Reshaping a nanobody against an RCK N-terminal domain-containing protein

A leucine near the end of the target chain, touched by four side chains of the starting binder, is the landmark of this site. The target is an RCK N-terminal domain-containing protein from Campylobacterales, possibly just one domain of it, and the binder is a nanobody.

Target sequence: MLVIGDKLIHFENIFFISSIQDIKNTKANSTLIFNYDEVLLKYVSENSISSAVIVTSIKEAIYANCLNAKYIISNQDLAKEIQKIADNYMFDSKNLAIIKSNDEFEQIAKNEIDGAIYEYLLELSDS

Starting nanobody: EVQLVESGGGLVQTGDSLRLSCAASGSTDDIYIMAWFRQAPGKQRELVARVYNGGGTQYADFAKVRFTISRDTAKQTVYLQMSSLRPEDTAVYYCAVAAYPREYWGQGTQVTVSS

The predicted pose of the binder on its target:
Amino acid sequence: MLVIGDKLIHFENIFFISSIQDIKNTKANSTLIFNYDEVLLKYVSENSISSAVIVTSIKEAIYANCLNAKYIISNQDLAKEIQKIADNYMFDSKNLAIIKSNDEFEQIAKNEIDGAIYEYLLELSDS
Amino acid sequence: EVQLVESGGGLVQTGDSLRLSCAASGSTDDIYIMAWFRQAPGKQRELVARVYNGGGTQYADFAKVRFTISRDTAKQTVYLQMSSLRPEDTAVYYCAVAAYPREYWGQGTQVTVSS
Repeated sequence: MLVIGDKLIHFENIFFISSIQDIKNTKANSTLIFNYDEVLLKYVSENSISSAVIVTSIKEAIYANCLNAKYIISNQDLAKEIQKIADNYMFDSKNLAIIKSNDEFEQIAKNEIDGAIYEYLLELSDS
Repeated sequence: EVQLVESGGGLVQTGDSLRLSCAASGSTDDIYIMAWFRQAPGKQRELVARVYNGGGTQYADFAKVRFTISRDTAKQTVYLQMSSLRPEDTAVYYCAVAAYPREYWGQGTQVTVSS
């Protein structure tokens, strides 16, 4: 099971972006997180930039996988649905469920989801 | 541990501009998100804007046109530029940061917009 954002588990450099212009503010060999956006997704795919795409539907997850996203990120309910599809179609993208703490590791593992990403990388608790 | 100090609040008139500042100190190397929230009397606290470590931004609908969030990474300081202020913008404005593995909140700064 992959884990991104935990204190004990090393993870790659991560930068959250909203536009192509934001890429200049990121380190080389980083993974770029963004909310699903066709322009950003096409750009990172064409330039072989590592991406983690936050999706809100199965359709968006399919596009993210087809356009070579390294990670597909969603809430836990959607991540369970995406994982069934990802396993059936052998997605190269790894599917990540959003978690708040390590207390949730067992539930993610029992649902056979590829991994988890900590919410603090994505949003504050009141947003 | 991160400590947050807000400044720049005060009493202003409708149509005025105001710039809020929030300086983060302490263990600031892993700040992923810096944000402004506000809470008006008797209302729930609500997001105004946030900025990510990659420069991405997100605004509440009421803030999209009139407010601009920015940060100075070297100073670990986040700003909220507010323009065309209205009485409904009257609230306590809170700075917040997401820094591995927790969230930190400032004490708040009062903004009051008179007619």

All structures and binding effects here come from computation, not experiment. Numbering is sequential along each chain, not by an antibody scheme. The leucine is target L124. Every swap is in the binder, and each candidate is compared with the template, the best design so far.

1. Problem: Would Y to V at position 100, in CDR3, make binding weaker or stronger? Solution: Stronger, by prediction. Y100 lies against target D6, K7 and Y120 and hydrogen-bonds to the K7 backbone. Valine gives up D6 and K7 but keeps Y120 and reaches F11, which binder Y32 now touches too. Nonpolar contact with these rings may outweigh the lost bond. This candidate becomes the template.

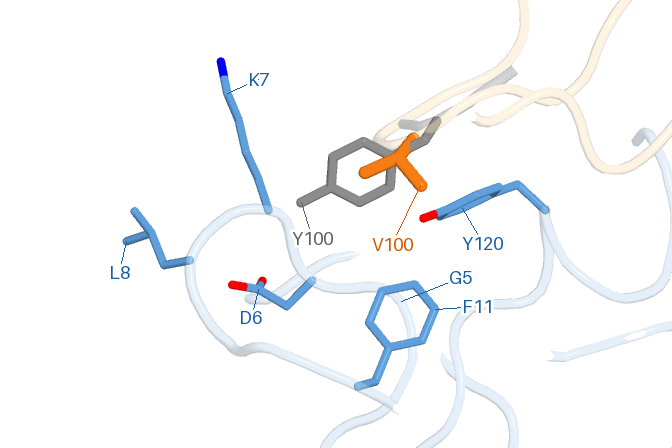
Y to V at position 100 near target D6, K7, F11 and Y120, with the old side chain gray, the new one orange and target residues blue. Only one of the repeated predictions is pictured each time, with dashes for its possible hydrogen bonds; the description keeps to bonds found in a majority of the models.

2. Problem: Should we worry that Q to F at position 58, in CDR2, might harm binding? Solution: No, it seems to leave predicted binding alone. Neither glutamine nor phenylalanine makes lasting contact with the target, so the change from polar to aromatic has little to act on. The template stays.

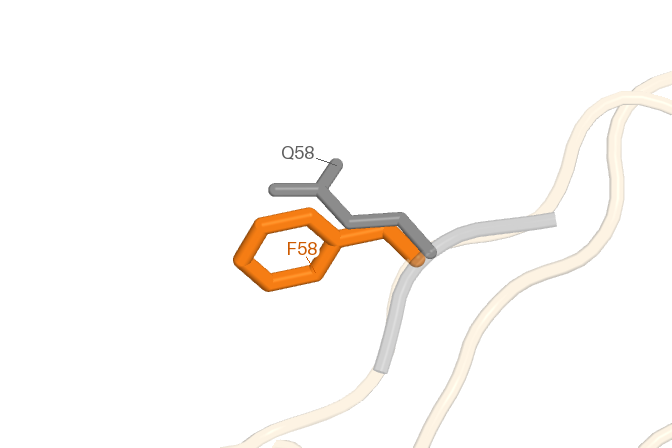
Q to F at position 58, with no target residue close enough to draw.

3. Problem: Does Q to F at position 58, together with V to F at position 100, weaken or strengthen the association? Solution: It is predicted to strengthen it. F58 still finds no steady partner, while F100 keeps target F11 and exchanges Y120 for D6 and K7. Binder Y32 picks up Y120. Since F58 alone is neutral, the gain probably comes from position 100. Both swaps enter the template.

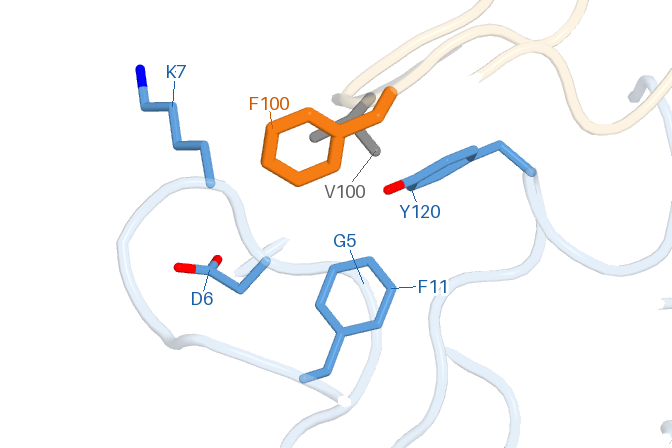
V to F at position 100, near target D6, K7, F11 and Y120.

4. Problem: Could F to G at position 100 give a tighter hold? Solution: No, the modelled hold stays similar. Glycine loses the ring's contacts with target D6, K7 and F11 and only grazes Y120. Elsewhere, binder R45 forms a salt bridge with target D126, and binder F37 and L47 reach S127. These gains may compensate, and the ring appears dispensable. The template keeps F100.

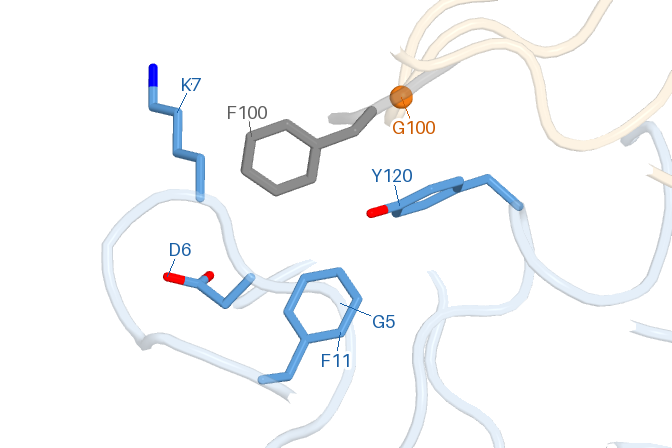
F to G at position 100, near target D6, K7, F11 and Y120.

5. Problem: With Y to Q at position 52, in CDR2, and E to R at position 103, in CDR3, would binding be weaker or stronger? Solution: Weaker, the prediction says. Y52 rests on target F16 and bonds to the L122 backbone, whereas Q52 touches F15 and bonds to the I14 backbone. R103 trades a hydrogen bond to S125 for bonds to the E119 and E123 backbones. The binder moves, and its I33 leaves target L122 and E123. Neither swap can be blamed alone, and neither is kept.

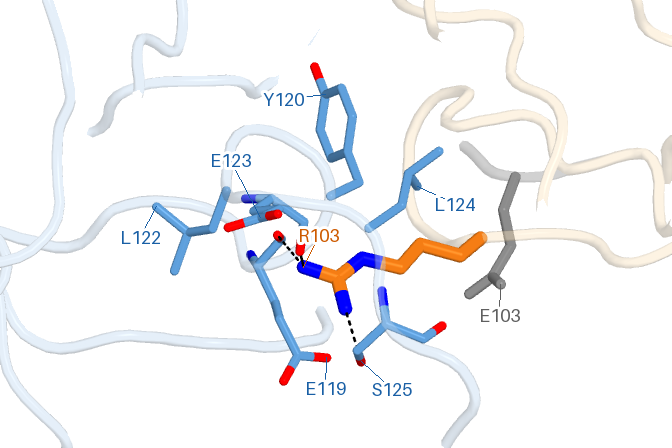
E to R at position 103, near target E119, Y120, E123, L124 and S125.

6. Problem: Is F to I at position 100 a cause for concern? Solution: Yes, binding is predicted to worsen. Isoleucine keeps target K7 and F11, drops D6 and adds Y120, which binder Y32 loses. Given that glycine is tolerated and valine beats tyrosine, neither size nor branching accounts for this, and the contacts leave it unexplained. F100 remains.

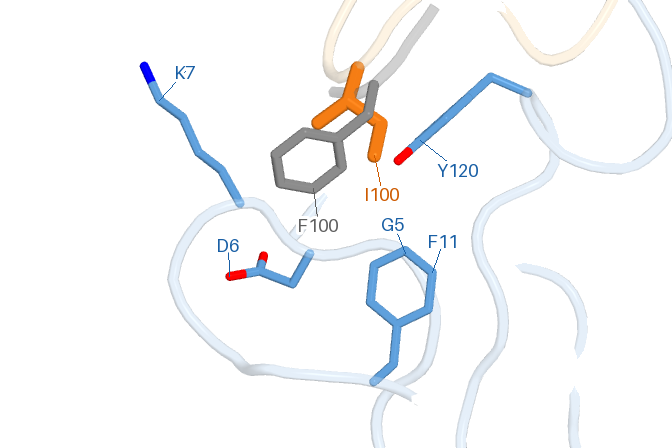
F to I at position 100, near target D6, K7, F11 and Y120.

7. Problem: Do G to Y at position 54, in CDR2, and P to G at position 101, in CDR3, weaken or strengthen the association? Solution: They greatly weaken it in the model, which cannot place the binder reliably. In the template, G54 makes a backbone-to-backbone hydrogen bond with target F16, and P101 leans on K7. A bulky ring could crowd the first contact, and losing proline could loosen CDR3, but the effects cannot be separated. Both are discarded.

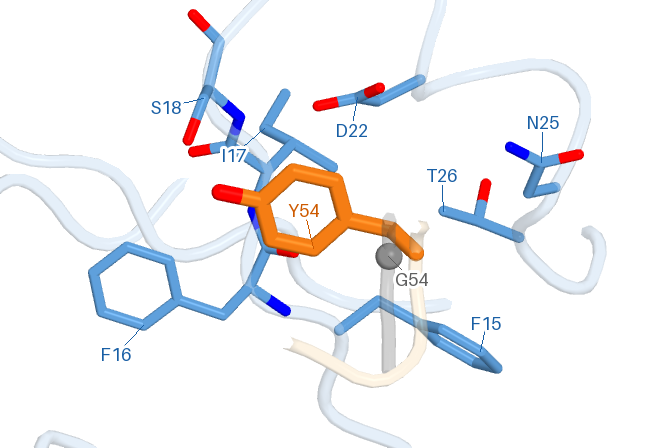
G to Y at position 54, laid onto the template's pose near target F15, F16, I17 and S18.

8. Problem: Could A to R at position 98, in CDR3, tighten the hold? Solution: No, a far looser hold is predicted, with no dependable binding arrangement. Alanine's methyl group sits against target Y120 and L124. A long, charged side chain probably does not fit this close, nonpolar spot. A98 stays.

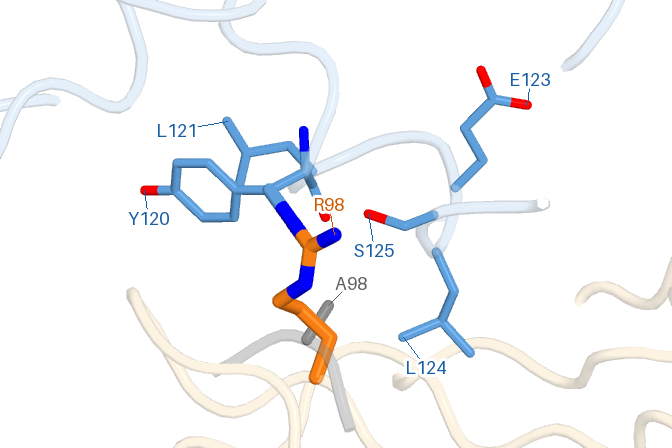
A to R at position 98, near target Y120, L121 and L124.

9. Problem: Would E to S at position 103 leave binding weaker or stronger? Solution: Stronger, according to the model. Glutamate touches target L124 and hydrogen-bonds to S125, while serine bonds to E123. The binder resettles: its D30 forms a salt bridge with target K7, and its Y32 and R50 bond to the I14 and F16 backbones, though I33 leaves L122 and E123. A short, uncharged side chain may suit this acidic end of the target. S103 joins the template.

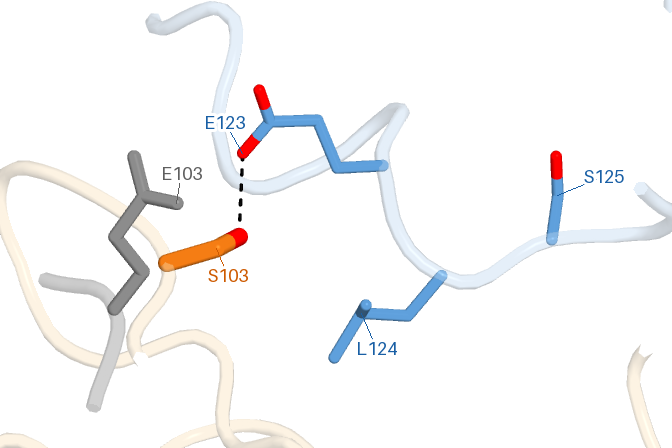
E to S at position 103, near target E123, L124 and S125.

10. Problem: Should we fear that G to S at position 54 might spoil binding? Solution: No, it is expected to enhance it. In the new pose, the G54 backbone hydrogen-bonds to target K27. Serine loses that bond and merely brushes N13, F15 and K27, while binder L47 gains contact with D126. These changes do not clearly explain the improvement. S54 is carried forward.

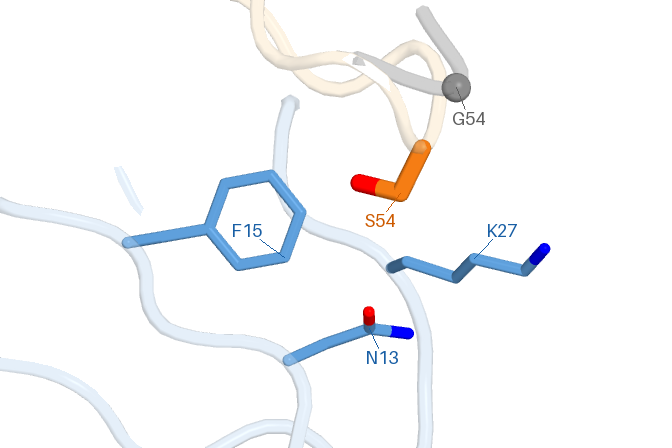
G to S at position 54, near target N13, F15 and K27.

11. Problem: Do V to R at position 97 and R to N at position 102, both in CDR3, weaken or strengthen the association? Solution: They weaken it sharply in the prediction, leaving no trustworthy placement. V97 only skims target L124, and R102 skims Y120 and E123, so little direct contact is at stake. Arginine at the base of CDR3 might disturb the loop's shape, but neither swap is isolated. The template is unchanged.

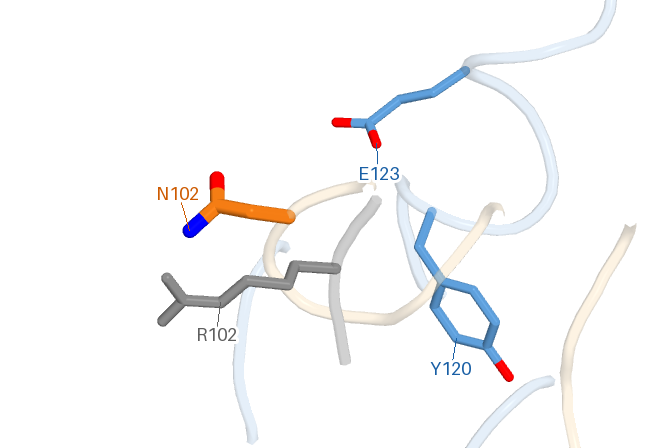
R to N at position 102, laid onto the template's pose near target Y120 and E123.

12. Problem: Could R to Y at position 102 give a firmer grip? Solution: No, the computed grip stays similar. Arginine's faint contacts with target Y120 and E123 become tyrosine's faint contacts with K100 and Y120. The position seems peripheral and its charge unnecessary, which casts suspicion on R97 in the previous candidate without settling the matter. R102 remains.

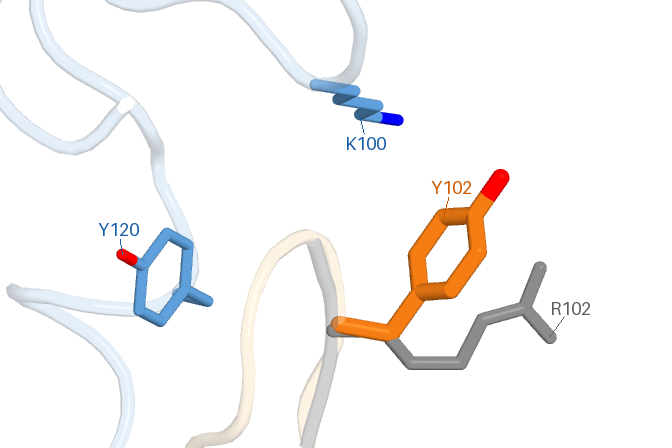
R to Y at position 102, near target K100 and Y120.

13. Problem: Would S to R at position 103 make binding weaker or stronger? Solution: Much weaker, as modelled. Serine's bond to target E123 gives way to bonds with the E119, L122 and E123 backbones and contact with L124. More bonds need not mean a better fit: arginine may be too bulky here, or costly to pull out of water. Serine outdoes long side chains of either charge, and stays.

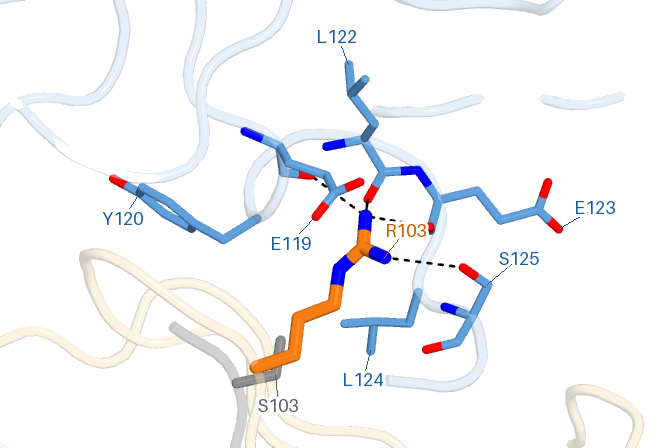
S to R at position 103, near target E119, L122, E123 and L124.

14. Problem: Should we worry about Y to F at position 52? Solution: Yes, binding is predicted to worsen greatly. Y52 lies against target I14 and F15 and hydrogen-bonds to the F16 backbone. Phenylalanine keeps only F15, and binder T57 also loses its backbone bond to target N25. The swap removes just a hydroxyl, so that group probably anchors CDR2 to the target strand. Y52 is retained.

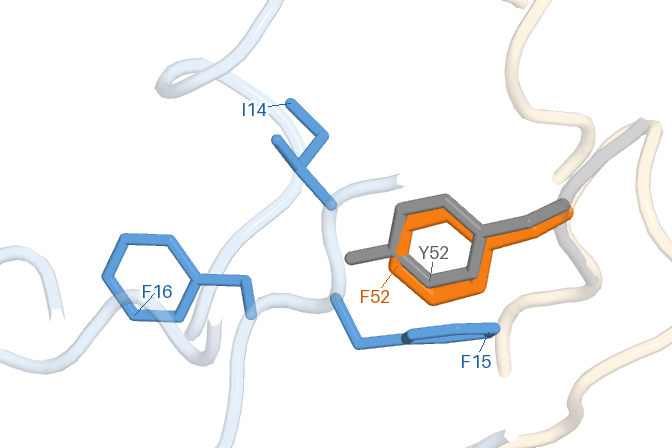
Y to F at position 52, near target I14, F15 and F16.

15. Problem: Does A to M at position 99, in CDR3, weaken or strengthen the association? Solution: It weakens it, by prediction. Alanine and methionine both make only glancing contact with target Y120. The longer side chain gains nothing, but the contacts do not show why it does harm. A99 stays.

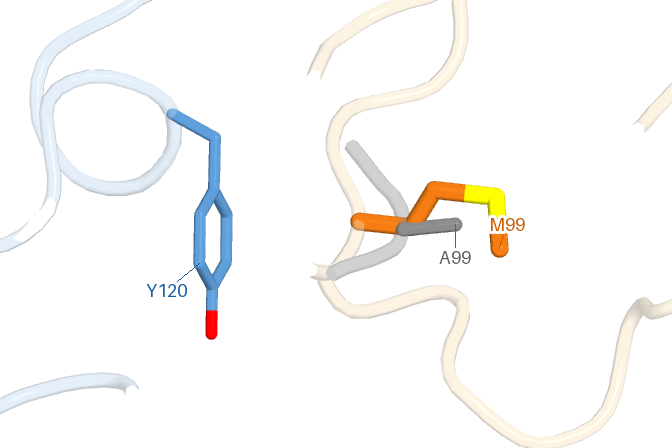
A to M at position 99, near target Y120.

16. Problem: Could Y to L at position 32, in CDR1, tighten the hold? Solution: No, the predicted hold is about the same. Tyrosine touches target F11, I14 and L121 and bonds to the I14 backbone. Leucine loses these but meets Y120, and binder D30 gains contact with K7. One nonpolar contact may be able to stand in for others here. The template keeps Y32.

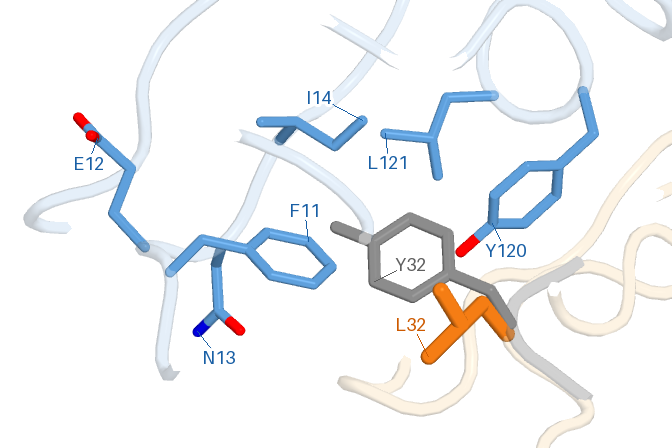
Y to L at position 32, near target F11, I14, Y120 and L121.

The best design carries G to S at position 54, Q to F at position 58, Y to F at position 100 and E to S at position 103. It is predicted to bind far better than the start, with a confidently modelled interface.

Final sequence: EVQLVESGGGLVQTGDSLRLSCAASGSTDDIYIMAWFRQAPGKQRELVARVYNSGGTFYADFAKVRFTISRDTAKQTVYLQMSSLRPEDTAVYYCAVAAFPRSYWGQGTQVTVSS

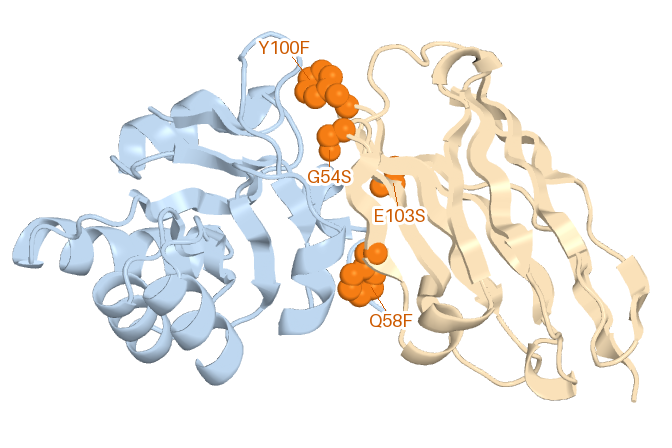
The final complex, with the target pale blue, the binder pale orange and the side chains that differ from the start as orange spheres.

The predictions favor a binder that surrounds target L124 with nonpolar side chains, here I33, F37, A96, A98 and W105, and hydrogen-bonds to the backbone of the target's I14 to F16 strand through Y32, R50 and Y52. Position 52 wants tyrosine with its hydroxyl. Serine does best at 54 and 103, and alanine at 98 and 99. F100 covers target D6, K7, Y118 and Y120, although glycine does about as well in an earlier pose. F58, neutral when introduced, ends up against target I17, S18 and D22. Position 32 tolerates leucine, and 102 tolerates tyrosine.

The predictions argue against arginine at 98 or 103, phenylalanine at 52, methionine at 99 and isoleucine at 100. They also disfavor Y54 with G101 and R97 with N102, each tested only as a pair.